User: What is the target, and where does the binder sit?

Advisor: The target is a Gcp-like domain-containing protein from Helicobacter, possibly just one domain of it. The site is largely helical, mixing hydrophobic side chains with lysines and other polar residues. All structures and binding effects here are model predictions, not experimental findings.

User: The binder is an 81-residue minibinder, and these are the sequences.

Target: MYQIFIIPTSQPILIGIYKDYELESSHSLPSQLSESLIPFFVKLKAQGIAANNLYFVRGPGSFMALKLIYLFAKTMQITHNSNLFATHGFYFNSNSPIKAYGNSYFVLENNEITLKTYPTPPKIAPYTLPQRLNKSLFTETINPLYLLPPV

Starting binder: NDDGLLDLTEEEFKEFARKVLKEVGLDDENLDKIVEILVDFWKKVRKKLKKGKNKKEVDDIIFELRMKAFAKIIKVFLENQ

Computed backbone of the complex, before any changes:
Amino acid sequence: MYQIFIIPTSQPILIGIYKDYELESSHSLPSQLSESLIPFFVKLKAQGIAANNLYFVRGPGSFMALKLIYLFAKTMQITHNSNLFATHGFYFNSNSPIKAYGNSYFVLENNEITLKTYPTPPKIAPYTLPQRLNKSLFTETINPLYLLPPV
Amino acid sequence: NDDGLLDLTEEEFKEFARKVLKEVGLDDENLDKIVEILVDFWKKVRKKLKKGKNKKEVDDIIFELRMKAFAKIIKVFLENQ
């Protein structure tokens, strides 16, 4: 059974192909999510890889990336019986701060995401794909994790 | 062949698609455009599957049509950002 895990908030975008929750292949997509998703999924289809179990990072991050991955996930749900799971990105960037705006960053402490301001940019670890996809980190709550009010 | 989607009338599918996409937070104009793209997807799937196809043929048709629908949806989304 295959699982597709997408980190849309990473630069480059990361996609892991998992078989029975073990990493089978890693992919870095250098172009924008809007340009990369369709070609990637066409390639999976050509390889006979079932892409109906979708896992993704729902935020925090760039609002454009969050909206696009959510729109993709919902479209897959409507057009086929796709299973959708999401979580936050702190599990995949070594619990580094995630840029919000200006000198402010989201931080995860004691199971709570808060906004902190730094006088100089903090050290940020890159996103990485895990060797094993831990299902217990994900839920069916897939709406974008914006954490800021819209303007 | 997905029994849930193909058992719906056009109006039932449209209502389902609208309900699900309302959660995305699109404005009404973009929501309406994207829902119409999905209704067109659903009509094309129904038309092509009336010919008594096997499971692989069904899966290939749905895949092609859903990718085409998503390409149109992305275009609508990006043009209104």

The first trial mutates the binder from I to K at position 73. Where does it stand relative to the start?

Advisor: Far behind in predicted binding. The binder's I73, in helix 4, rests against target L71, and with lysine no reliable binding pose emerges. A charge probably suits this hydrophobic contact poorly. The start remains the running best.

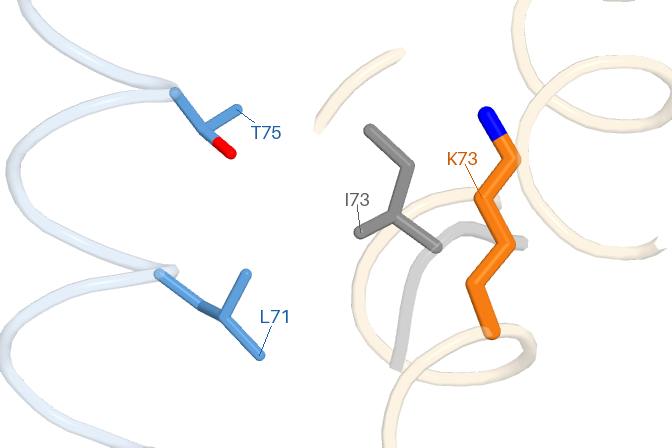
I to K at position 73 near target L71 and T75, with the old side chain gray, the new one orange and target residues blue. Throughout, dashed lines are the polar contacts of just the one model drawn; a bond that most other predictions lack is treated as absent in the text.

User: Give me a call on Q to Y at position 81: keep, cut, or indifferent?

Advisor: Cut; predicted binding worsens. The binder's terminal Q81 lies against target M64. Tyrosine holds that contact and also reaches target K67, so the added contact does not explain the loss.

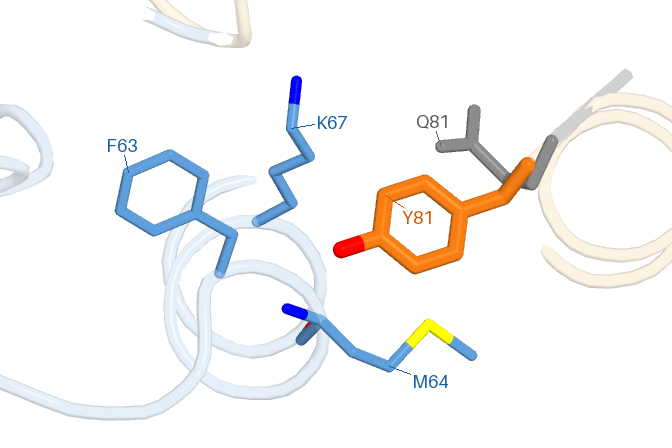
Q to Y at position 81, with target F63, M64 and K67.

User: Does I to L at position 73, with Q to I at position 81, lose or gain affinity?

Advisor: It loses a great deal of predicted affinity. The original residues touch target L71 and M64, respectively, whereas the variant cannot be placed reliably. Leucine is hydrophobic like isoleucine, so shape may matter, but either mutation could be responsible.

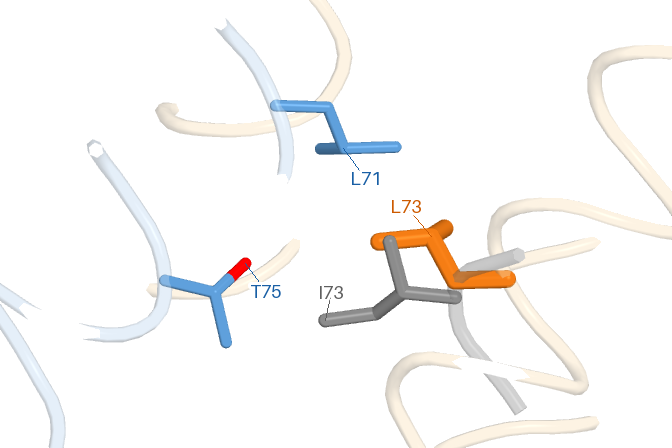
I to L at position 73, with target L71 and T75.

User: Would D to G at position 59, with A to W at position 71, be a gain or a loss?

Advisor: A large predicted loss. In helix 4, the binder's D59 only grazes target K45, and its A71 grazes target I38. The variant has no dependable pose. Glycine may loosen the helix, or tryptophan may crowd the interface.

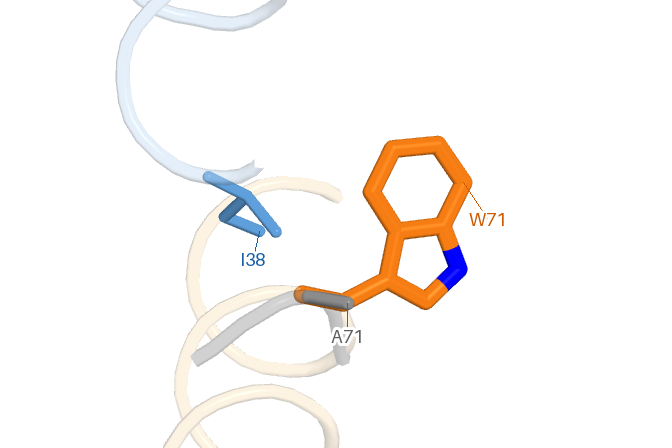
A to W at position 71, with target I38.

User: Where does D to V at position 2, with D to N at position 60, stand?

Advisor: About level in predicted binding, so neither is carried forward. In the binder's opening loop, valine gives up faint contacts with target H80 and N81. In helix 4, asparagine replaces a salt bridge to target K45 with a hydrogen bond, suggesting that a neutral polar partner can serve.

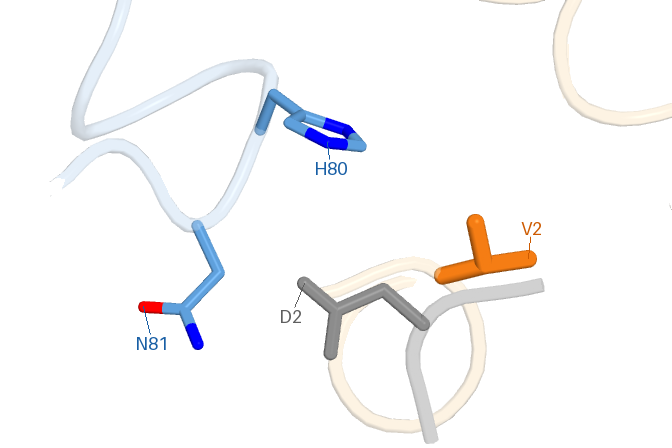
D to V at position 2, with target H80 and N81.

User: What is the call on F to E at position 63, with F to D at position 70?

Advisor: Cut; predicted binding worsens sharply. From helix 4, the binder's F63 covers target F41, V42 and K45, while its F70 nestles among target L37, I38, L71, F72 and T75. With both acidic, no convincing pose remains, plausibly because burying carboxylates against hydrophobic surfaces is costly.

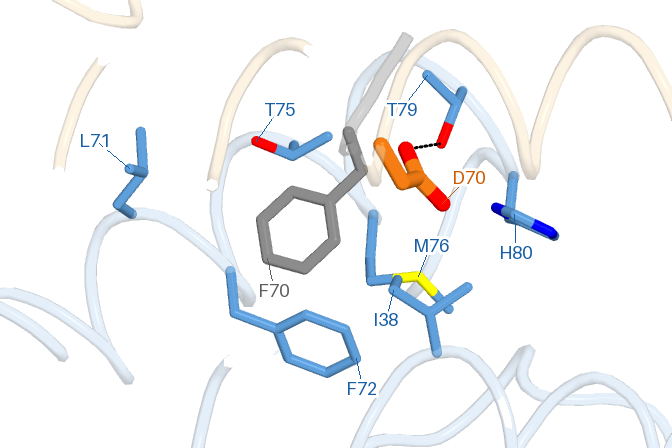
F to D at position 70, with target residues including I38, L71, F72 and T75.

User: Does L to I at position 5 lose or gain affinity?

Advisor: Neither, by prediction, so leucine stays. The binder's L5, in helix 1, leans on target T79, while isoleucine only brushes target I78 and T79. Close packing here seems to matter little.

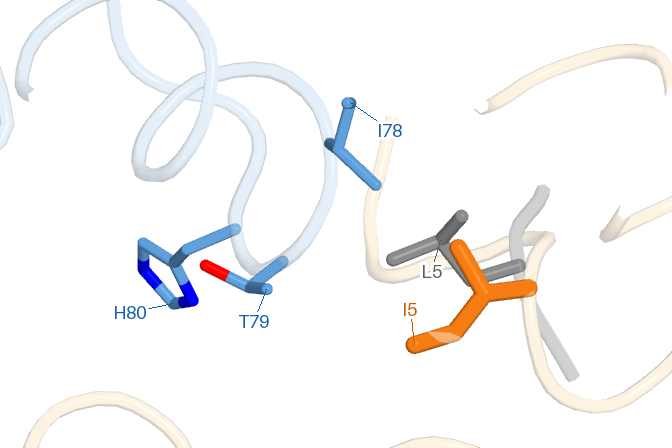
L to I at position 5, with target I78, T79 and H80.

User: Is F to N at position 41, with Q to L at position 81, a gain or a loss?

Advisor: A large predicted loss. The binder's F41, in helix 3, meets target T79, and its Q81 meets target M64. The variant finds no trustworthy pose. Losing the ring could weaken both the interface and the binder's core, though the terminal mutation may contribute.

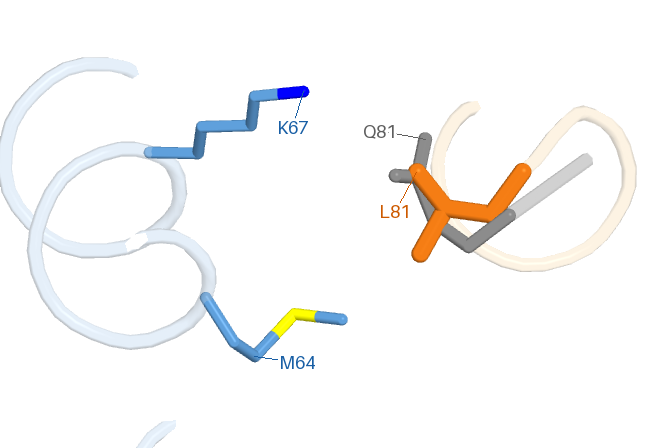
Q to L at position 81, with target M64 and K67.

User: Where does R to K at position 66, with I to V at position 74, stand?

Advisor: Behind the running best in predicted binding. Both sit in helix 4. Lysine preserves arginine's hydrogen bonds to target T79 and the backbone of target M76, but loses contact with target H80. Valine settles on target S34, where isoleucine only skims S34 and I38. Meanwhile, the binder's F16, A17 and V20 come off target I78, so the cost may lie in a shift of helix 2.

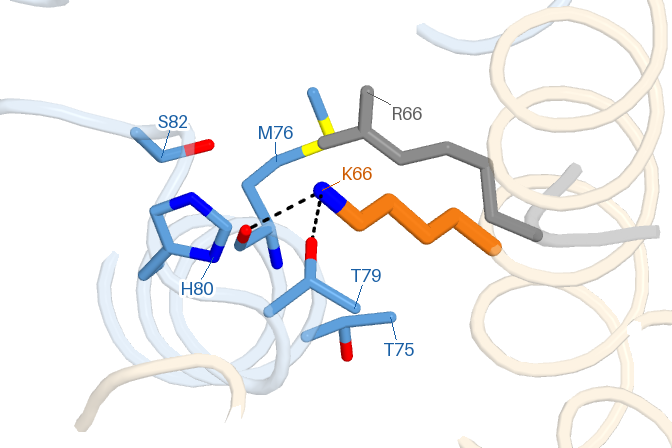
R to K at position 66, with target residues including M76, T79 and H80.

User: Keep, cut, or indifferent on F to L at position 13, with I to A at position 73?

Advisor: Cut; predicted binding is far worse. The binder's F13, in helix 2, contacts target I78, and its I73 contacts target L71. With both shortened, the pose becomes uncertain, perhaps because too little hydrophobic bulk remains.

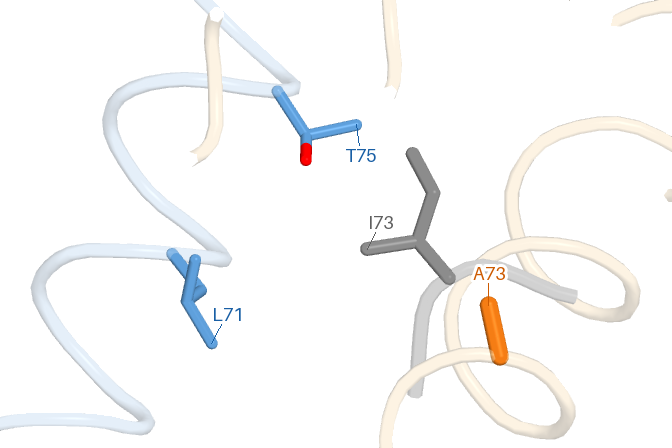
I to A at position 73, with target L71 and T75.

User: Does I to L at position 74, with Q to D at position 81, lose or gain affinity?

Advisor: It loses heavily in predicted affinity. Leucine sits more firmly on target S34 than isoleucine does, but aspartate has only a glancing contact with target M64. The binder's F16 and A17 also leave target I78. Both trials altering position 74 show this slippage, hinting that isoleucine helps seat the binder, though neither isolates it.

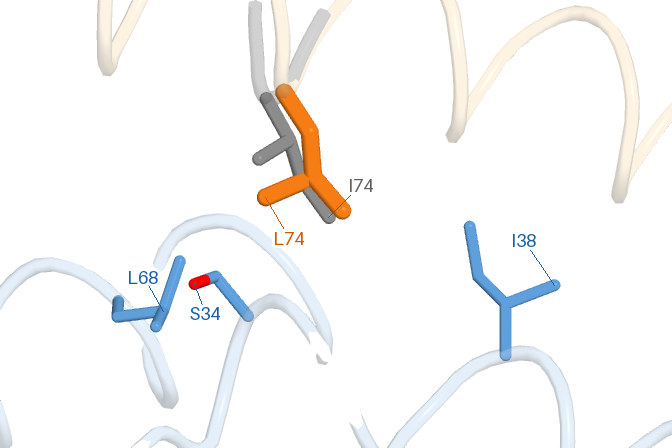
I to L at position 74, with target S34, I38 and L68.

User: Would F to Y at position 16, with F to M at position 70, be a gain or a loss?

Advisor: A predicted gain, and the pair enters the running best. In helix 2, tyrosine preserves the contact with target I78. Methionine keeps target I38, F72 and T75, drops L37 and L71, and picks up M76, which the binder's M67 releases. The binder's R66 adds a hydrogen bond to the backbone of target T79. A flexible hydrophobic chain may fit this pocket better than a ring, but the credit belongs to the pair.

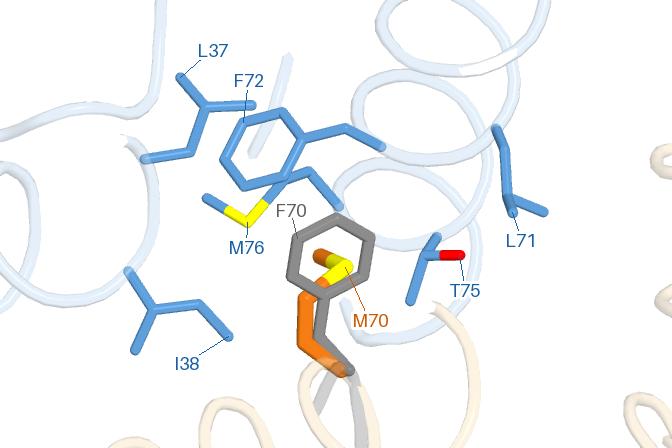
F to M at position 70, with target L37, I38, L71, F72, T75 and M76.

User: Where does L to Y at position 78, with Q to M at position 81, stand?

Advisor: Behind the new running best in predicted binding. The binder's L78, late in helix 4, rests on target S34. Tyrosine keeps that, reaches target L68 and hydrogen-bonds to the backbone of target S31. Methionine adds target K67 to glutamine's contact with M64. These extra contacts leave the decline unexplained.

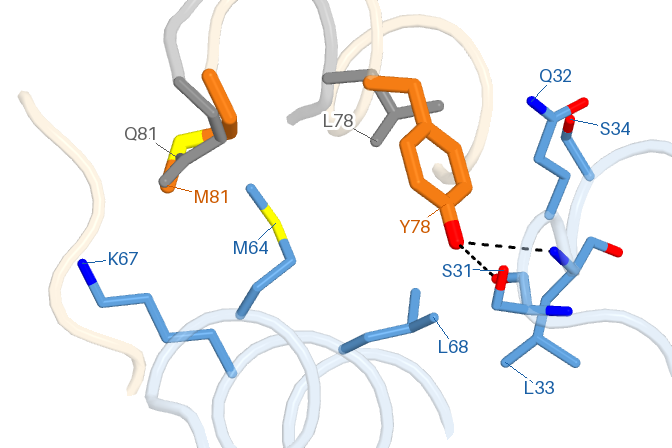
L to Y at position 78 and Q to M at position 81, with target residues including S31, S34, M64, K67 and L68.

User: What is the call on R to V at position 46?

Advisor: Keep; predicted binding improves, making this the running best. Neither side chain at this helix 3 position makes lasting contact with the target, so the contacts offer no explanation. An indirect effect on the binder's shape or charge is possible.

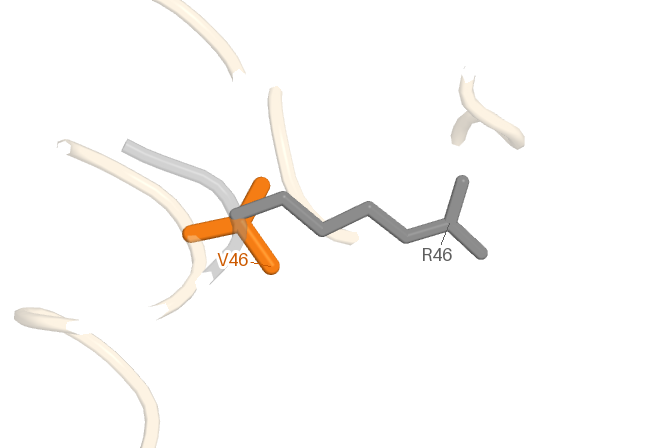
R to V at position 46, with no target residue close enough to draw.

User: Does I to V at position 62 lose or gain affinity?

Advisor: Neither gain nor loss is predicted, so isoleucine stays. Neither residue engages the target steadily from this spot in helix 4, which may be why trimming a methyl group matters little.

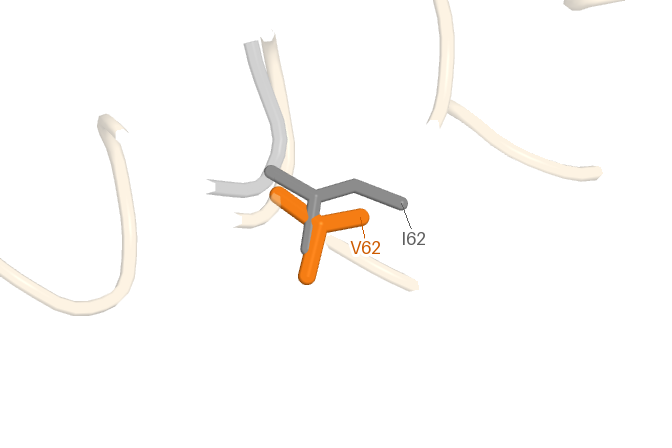
I to V at position 62, with no target residue near enough to show.

User: Is D to Y at position 2, with A to K at position 71, a gain or a loss?

Advisor: A predicted gain, and both join the running best. Tyrosine gives up aspartate's fleeting contacts with target T79 and H80. Lysine lies against target I38, which alanine hardly reaches, probably using its slender hydrocarbon stem. The binder's V24 also gains contact with target K67, and the backbone of its G25 hydrogen-bonds to that lysine. The contacts point toward position 71, but neither mutation is tested alone.

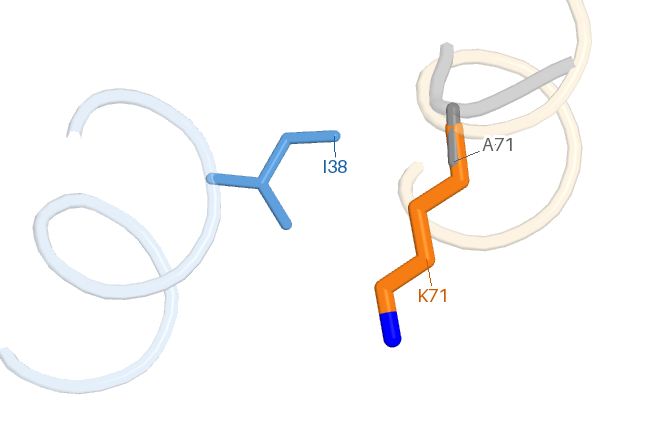
A to K at position 71, with target I38.

User: Which design is best overall?

Advisor: The one combining Y2, Y16, V46, M70 and K71. Its predicted binding is far better than the start's, and its interface is modelled with confidence.

Final binder: NYDGLLDLTEEEFKEYARKVLKEVGLDDENLDKIVEILVDFWKKVVKKLKKGKNKKEVDDIIFELRMKAMKKIIKVFLENQ

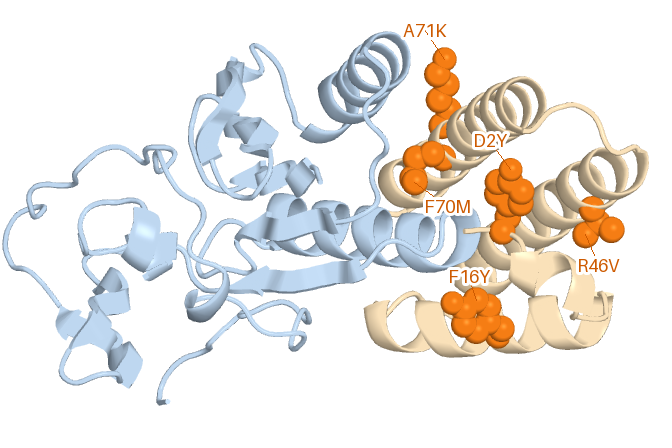
The final complex, with the target pale blue, the binder pale orange and side chains that differ from the start as orange spheres.

User: What does this target want from a binder?

Advisor: The predictions favor a hydrophobic face on helix 4. The binder's F63 covers target V42 and K45, M70 sits among target I38, F72, T75 and M76, I73 meets target L71, and F77 spans target M64, K67, L68 and L71. The binder's M67, I74 and the long side chain of K71 gather around target I38. A second nonpolar patch, from the binder's F13, Y16, A17, V20, L21 and L38, surrounds target I78, with binder F41 on neighboring T79.

Polar partners complete the modelled interface: binder R66 with target T79 and H80, binder E23 with target K74, and binder D60 with target K45, where asparagine also appears tolerated. Away from the interface, valine is favored over arginine at binder position 46.

The predictions argue against lysine at binder position 73, tyrosine at 81, and acids at 63 and 70 together. They also favor leaving the binder's I73, I74 and Q81 alone, since every variant altering them fares worse, though mostly alongside another mutation.